Client: The target is the protein component of ribonuclease P from Lactobacillaceae. Its site combines strands with neighbouring helices and loops.

Target sequence: MRKTFRIKKPADFQIVFNKHQSVANKYFIVYHIDKPEQKHFRLGLSVSKKVGKAHDRVWVKRRIRQSILELKSDLPHDIDLLVIARPAVAKQSQKFIKEQIIHVLKLADILKVEDK

Starting minibinder: MTLEAHLDAAETLMDNSEEPASVRGFYRTALRIAREALSPGDGREFVARGGPIFRRAMRDLRRRLRRRALASQ

A model of the two together, with the target as the first chain:
């Protein structure tokens, strides 16, 4: 058996053990799981209660859904995607939210980097 | 991904979950301990008093909550 990173290594490494499937920037955390036979991606959303009241959190959820919808053609179809909004997203504009979603999806290698 | 980002994810998923109050209370305590360990000067107490139990609980919580969040969409 290859020496894989043993659980008894510093326990803090257990928390980050999923980094190959999880990525974060200041505003968003993204998890994804491969779903090889799935025909279209699925999206889960969760917004930190520290963002604001229920209406503020619903507004943020809607902006995330809209941003993902606008990126749909550039996203893999065979994944489940979970997007978690961090407290720093509070009171940010729709444009800024989309920019940060694009940024974190590129960090996760889910969205293709385009340089024309 | 940083430990702070993992803790933010766990907090958000727990706060928004439908887990029983006792389960949520346990994980809120674990999250408070972990955040105190991130501040300067508190890491040794975190490791000594509850680190191993907390690390197992956080791993299990993250796995559980990710599965539930994906399954409910």
């Amino acid at each position: 058996m290859r020496k894989t990173f043993r659980i008894k290594k510093p326990a803090d490494f257990q928390i980050v053990f999923n980094k190959h499937q999880s990525v974060a920037n200041k505003y968003f955390i993204v998890y994804h799981i491969d779903k090889p036979e799935q025909k279209h991606f699925r999206l889960g959303l969760s917004v930190s209660k520290k963002v604001g009241k229920a209406h503020d959190r619903v507004w943020v959820k809607r902006r995330i859904r809209q941003s993902i919808l606008e990126l749909k053609s550039d996203l893999p179809h065979d994944i489940d995607l979970l997007v978690i909004a961090r407290p720093a997203v509070a009171k940010q504009s729709q444009k800024f939210i989309k920019e940060q979603i694009i940024h974190v999806l590129k960090l996760a290698d889910i969205l293709k980097v385009e340089d024309k | 991904m940083t430990l702070e980002a993992h803790l933010d994810a766990a907090e958000t998923l727990m706060d928004n979950s439908e887990e029983p109050a006792s389960v949520r209370g346990f994980y809120r305590t674990a999250l408070r301990i972990a955040r105190e360990a991130l501040s300067p000067g508190d890491g040794r107490e975190f490791v000594a008093r509850g680190g191993p139990i907390f690390r197992r609980a956080m791993r299990d919580l993250r796995r559980r909550l990710r599965r539930r969040a994906l399954a409910s969409q």

Consultant: The binder's first helix lies across those strands. All structures and binding effects here are computed, not measured.

Client: The first round changes the binder with p.Arg66Ala. That third-helix arginine rests against target Tyr31. What happens?

Consultant: The predicted effect is neutral, so the start remains the current lead; only improvements carry forward. The binder shifts, and alanine just grazes target Pro10.

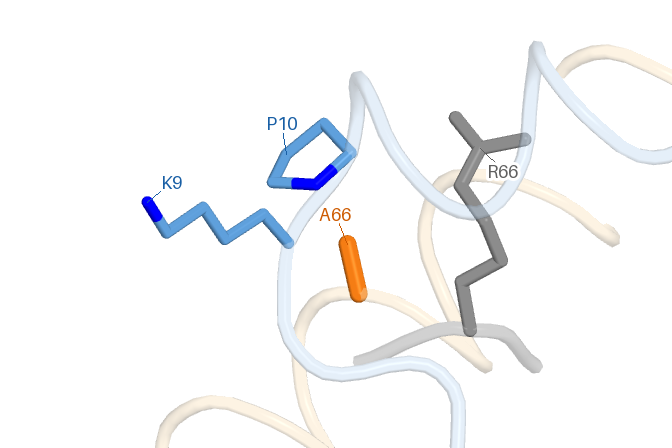
Binder p.Arg66Ala near target Lys9 and Pro10, with the old side chain gray, the new orange and target residues blue. The close-ups each come from a single predicted structure, whose polar contacts are dashed; the text counts only contacts that most of the models share.

Client: And p.Asn16Val/p.Phe54Arg? First-helix Asn16 hydrogen-bonds to target Ser46 and the Val47 backbone; third-helix Phe54 has no stable contact.

Consultant: The pair is predicted to impair binding, and no reliable placement emerges. Valine's side chain cannot make those bonds, a plausible cause, though neither change is isolated.

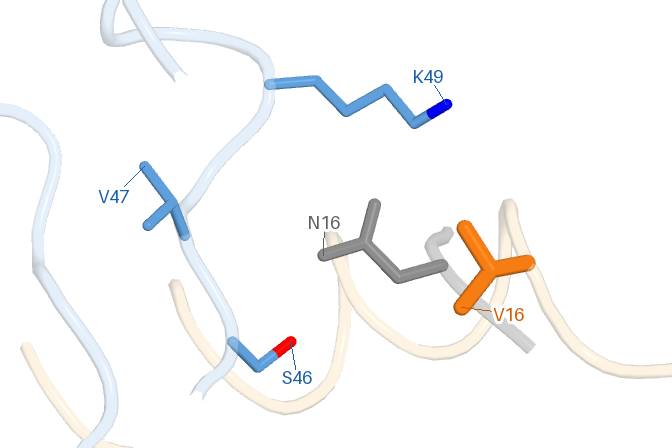
Binder p.Asn16Val near target Ser46, Val47 and Lys49.

Client: What about p.Arg66Met, again replacing the arginine against target Tyr31?

Consultant: Predicted binding holds level. The pose moves and methionine finds no lasting partner, so arginine's contact seems dispensable.

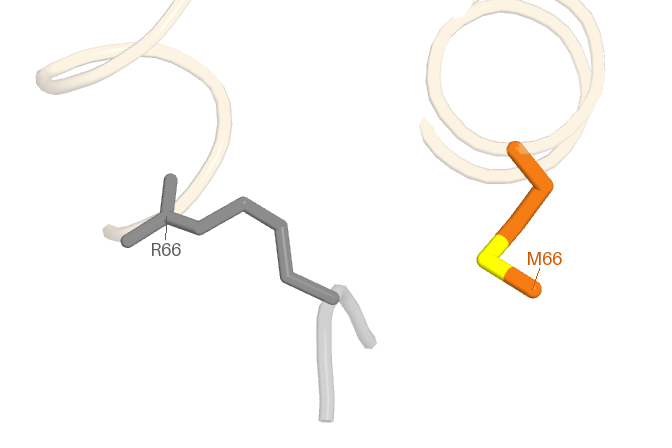
Binder p.Arg66Met, with no target residue nearby.

Client: Terminal Gln73 touches target Leu43. How does p.Gln73Met fare?

Consultant: It ties in silico. In a shifted pose, methionine makes no stable contact and binder Ala5 leaves target Ile29, apparently at little cost.

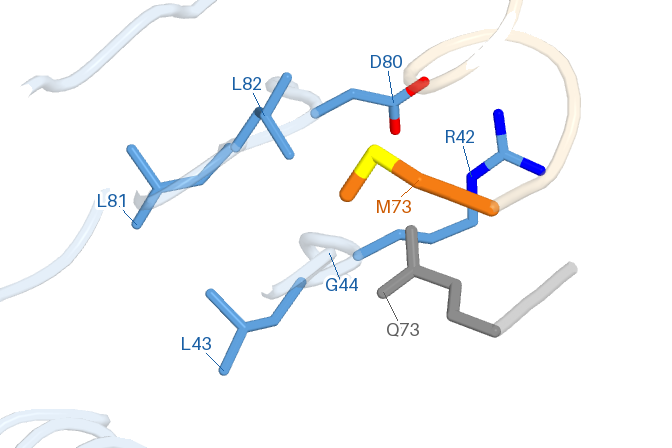
Binder p.Gln73Met near target Leu43, Asp80 and Leu82.

Client: And p.Phe46Gln, at a third-helix position without steady target contact?

Consultant: No real difference is predicted. Glutamine is equally disengaged. A shift brings binder Leu13, Glu18 and Arg62 against target Ile7, Lys8 and Phe17 respectively, so added contacts need not pay.

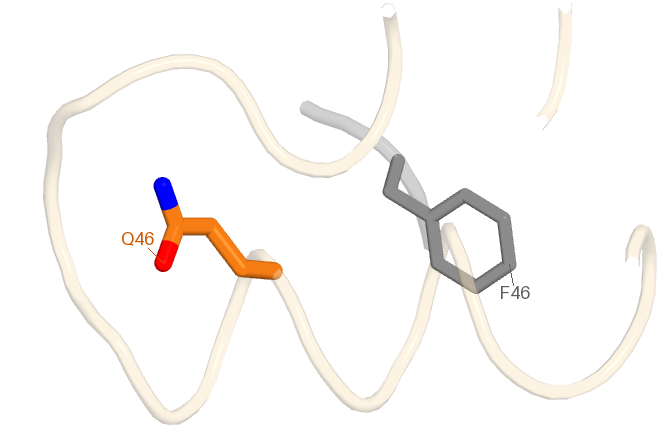
Binder p.Phe46Gln, with no target residue nearby.

Client: Next is p.Arg59Val/p.Gln73Tyr. Third-helix Arg59 brushes target Gln14, and binder Gln73 meets target Leu43.

Consultant: This is expected neither to help nor hurt. The binder repositions with neither replacement engaged, suggesting both old contacts are peripheral.

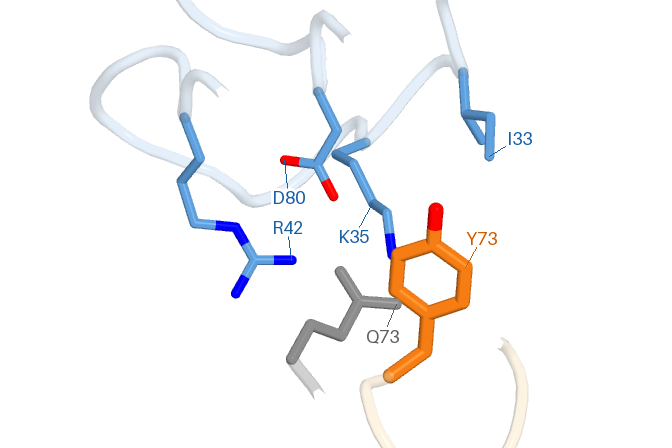
Binder p.Gln73Tyr near target Ile33, Lys35, Arg42 and Asp80.

Client: What of p.Asp42Glu? That third-helix aspartate has no regular target partner.

Consultant: It performs about the same in silico. Glutamate keeps the charge and also lacks a partner, while a shift brings binder Leu13 against target Phe17.

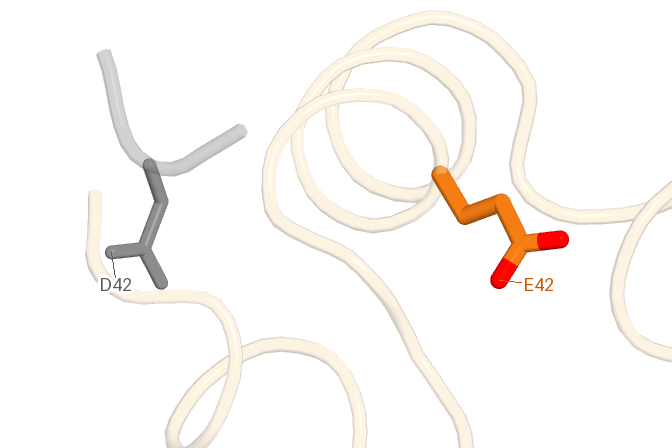
Binder p.Asp42Glu, with no target residue nearby.

Client: And p.Asp8Ala/p.Gly25Thr? First-helix Asp8 forms a salt bridge with target Arg86; second-helix Gly25 has no stable contact.

Consultant: The pair is predicted to improve binding and becomes the current lead. Ala8 skims target Ile29, and Thr25 stays unengaged. The binder resettles: its His6 hydrogen-bonds to target Tyr31, and its Ala10 and Met14 meet target Val16 and Phe13. Binder Ala5 and Glu11 lose target Ile29 and Lys50. Small, helix-favoring alanine may let the helix seat better, but either change could be responsible.

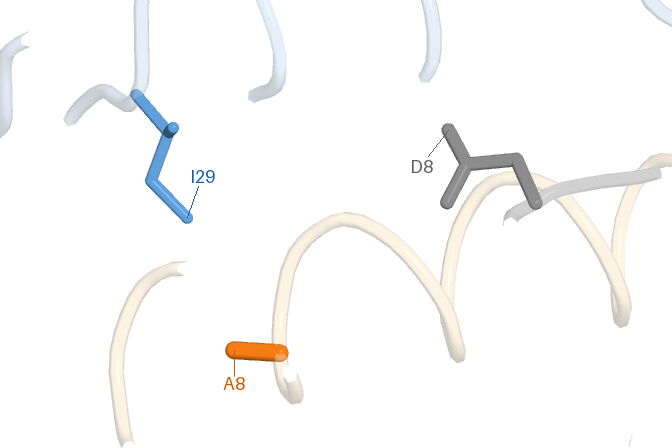
Binder p.Asp8Ala near target Ile29.

Client: How about p.Glu4Phe/p.Ala9Glu, both in the first helix? Glu4 now pairs with target Arg86, and Ala9 nestles against target Ile29 and Tyr31.

Consultant: The predicted effect is strongly negative, with no dependable pose. Losing a salt bridge while pushing a larger, charged group into a hydrophobic contact could explain it.

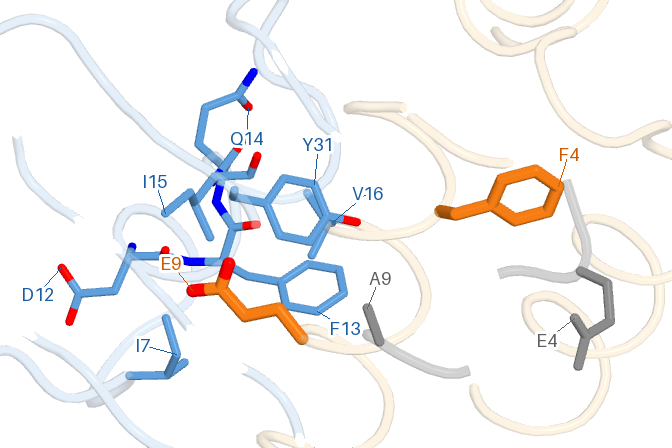
Binder p.Glu4Phe/p.Ala9Glu with target residues including Phe13, Val16 and Tyr31.

Client: And p.Phe54Tyr? In the current lead, Phe54 lies against target Phe13 and Phe17.

Consultant: It underperforms in silico. Tyrosine keeps only Phe17, while binder Ala10 and Thr12 lose target Val16 and Val47. The added hydroxyl probably suits this nonpolar patch poorly.

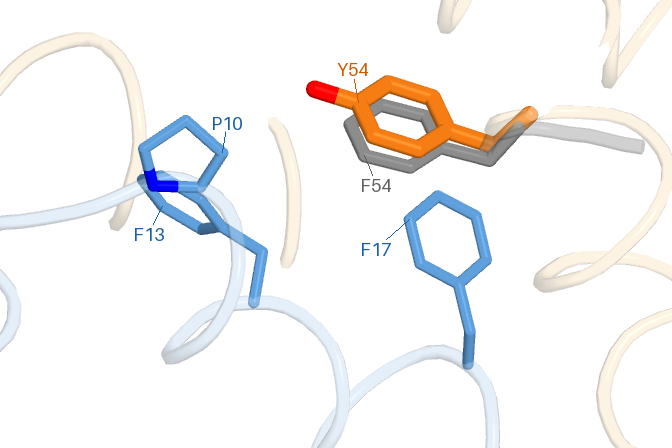
Binder p.Phe54Tyr near target Pro10, Phe13 and Phe17.

Client: What about p.Ala8Asp/p.Asp60Asn? Ala8 grazes target Ile29; third-helix Asp60 has no steady partner.

Consultant: This is expected to hurt. Binder Asp8 and Glu11 regain their bridges to target Arg86 and Lys50, and Asn60 stays free. But the shifted binder loses its Met1 and His6 contacts with target Tyr31 and its Ala10 contact with target Val16, while its Arg35 approaches the like-charged target Lys50. The bridges apparently cannot compensate.

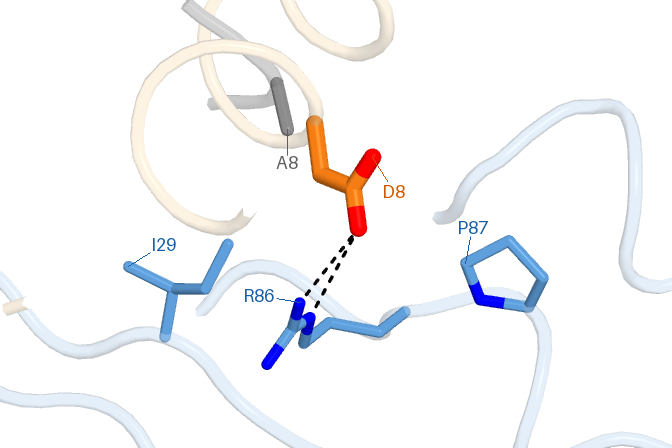
Binder p.Ala8Asp near target Ile29, Arg86 and Pro87.

Client: And p.Glu4Gln/p.Ala21Arg? Glu4 bridges to target Arg86; second-helix Ala21 makes no lasting contact.

Consultant: The pair is predicted to impair binding severely, leaving no trustworthy pose. Neutralizing the glutamate may contribute, but so may adding arginine.

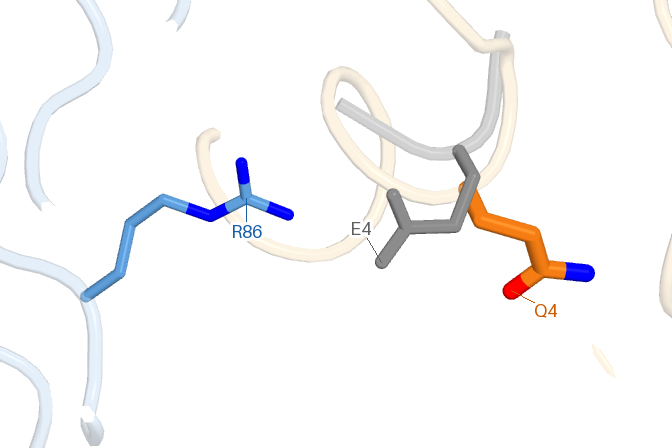
Binder p.Glu4Gln near target Arg86.

Client: How does p.Ala8Asp/p.Arg63Ala fare? Ala8 brushes target Ile29, and third-helix Arg63 is unengaged.

Consultant: It underperforms the current lead in silico. Ala63 stays free, the bridges to target Arg86 and Lys50 return, and binder Ala5 regains target Ile29, but the same contacts with target Tyr31 and Val16 disappear. Two setbacks sharing Asp8 implicate it, although neither isolates it.

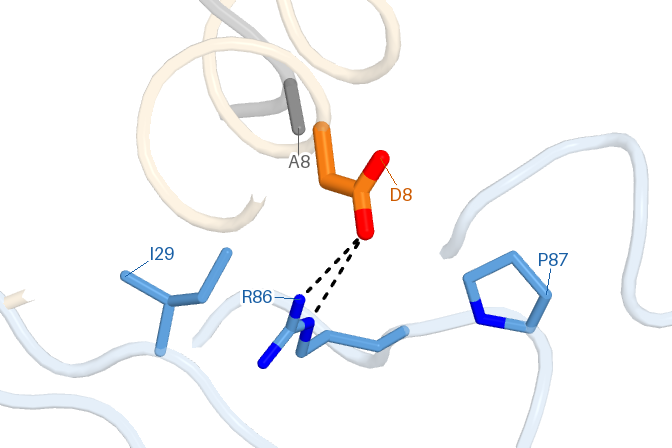
Binder p.Ala8Asp beside target Ile29, Arg86 and Pro87.

Client: What about p.Glu4Gln alone, altering the partner of target Arg86?

Consultant: The predicted effect is negative. Glutamine has a similar size but holds no contact, so charge likely matters here. The milder loss suggests p.Ala21Arg adds harm in the earlier pair.

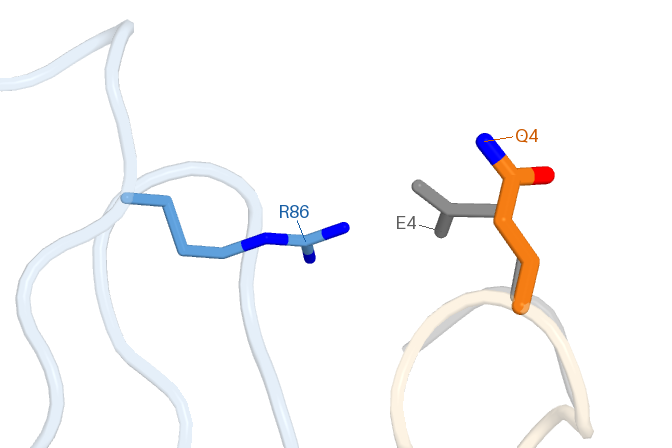
Binder p.Glu4Gln beside target Arg86.

Client: And p.Gly43Tyr? That third-helix glycine has no stable target contact.

Consultant: It is predicted to improve binding greatly and becomes the current lead. Tyrosine has no steady target partner either, but the pose changes. Binder Glu11 bridges to target Lys50, binder Leu13 meets target Phe17, and binder Ser22's backbone hydrogen-bonds to target Gln14. Binder Met1 and His6 release target Tyr31, and binder Ala10 releases target Val16.

Those losses also accompany the Asp8 setbacks, so contacts alone do not explain the gain. Replacing flexible glycine might stabilize the helix or alter how the bundle packs.

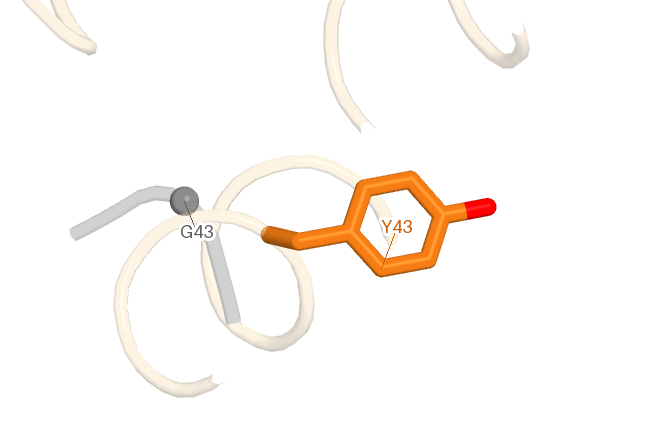
Binder p.Gly43Tyr, with no target residue nearby.

Client: What of p.Ser22Trp/p.Asp60Asn? Second-helix Ser22 has that backbone bond to target Gln14; binder Asp60 is unengaged.

Consultant: The predicted effect is neutral. Tryptophan covers target Pro10, Ala11 and Gln14, binder Asn60 stays free, and binder Thr29 hydrogen-bonds to target Gln14. These gains may merely offset the lost backbone bond.

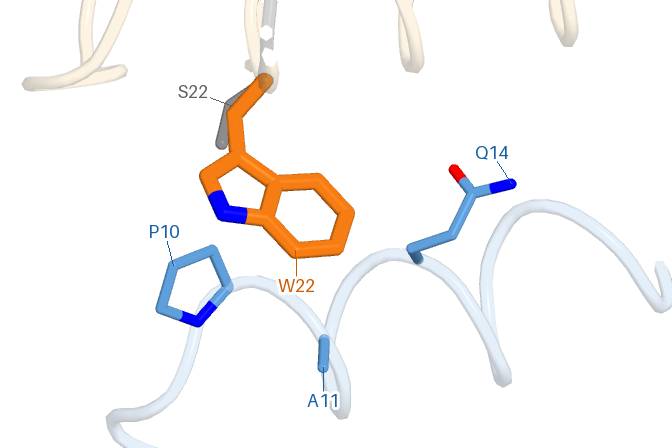
Binder p.Ser22Trp near target Pro10, Ala11 and Gln14.

Client: And p.Ser22Glu, at the same serine bonded to target Gln14?

Consultant: It roughly matches the current lead in silico. Glutamate keeps the backbone bond, which needs no particular side chain, and touches target Pro10. Binder Met1 trades target Val23 and Ala24 for His20 and Tyr31, while binder His6 replaces binder Ile33 against target Phe17, seemingly an even exchange.

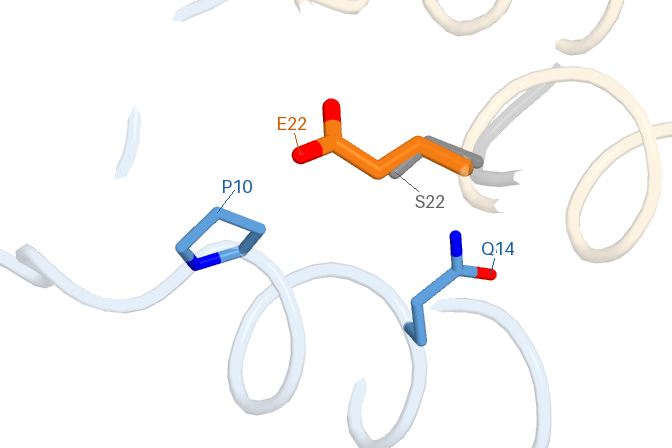
Binder p.Ser22Glu near target Pro10 and Gln14.

Client: How about p.Glu11Ala? That first-helix glutamate forms a salt bridge with target Lys50.

Consultant: Expected binding is essentially unchanged. Alanine loses the contact, perhaps cheaply because water competes for surface charges.

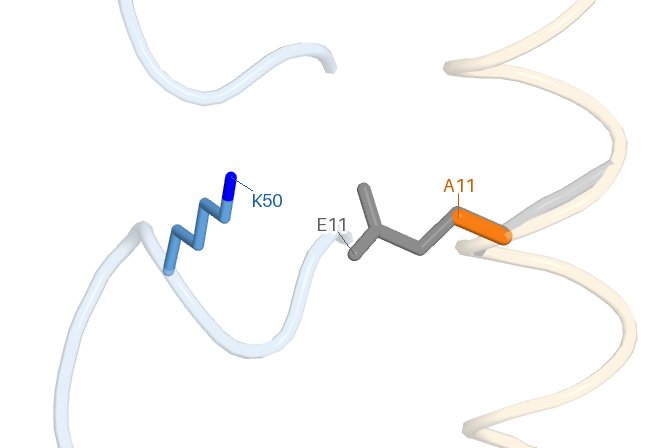
Binder p.Glu11Ala near target Lys50.

Client: Which design comes out best overall?

Consultant: The one carrying p.Asp8Ala/p.Gly25Thr/p.Gly43Tyr, which far outperforms the start in silico and has a confidently modelled interface.

Final sequence: MTLEAHLAAAETLMDNSEEPASVRTFYRTALRIAREALSPGDYREFVARGGPIFRRAMRDLRRRLRRRALASQ

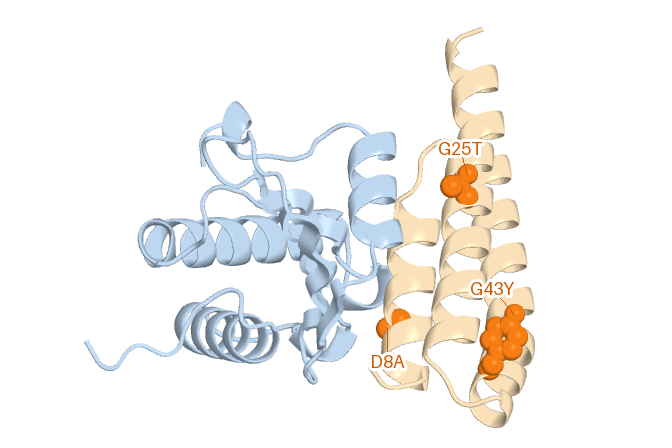
The final complex, with the target pale blue, the binder pale orange and side chains differing from the start as orange spheres.

Client: So what does this target want from a binder?

Consultant: The predictions favor two helices sharing the interface. Along the first, small Ala9 fits against target Tyr31, Thr12 and Leu13 cover target Ile84, and polar Asn16 bonds to target Ser46 and the Val47 backbone. Just ahead, binder Met1 lies on the strands. On the second, hydrophobic Phe26, Ala30 and Ile33 gather around target Phe17, while binder Arg32 bonds to target Asn18, though no round tests these four.

They also favor tyrosine over glycine at binder position 43, and Ala8 together with Thr25. Binder positions 11 and 22 tolerate the replacements tried, as do 66 and 73 in the starting design. Charged Glu4 and nonpolar Phe54 matter in the intermediate lead, so keeping them is prudent. On the less certain evidence of paired changes, avoid acids at binder positions 8 and 9, valine at 16 and arginine at 21. An extra salt bridge does not guarantee better predicted binding.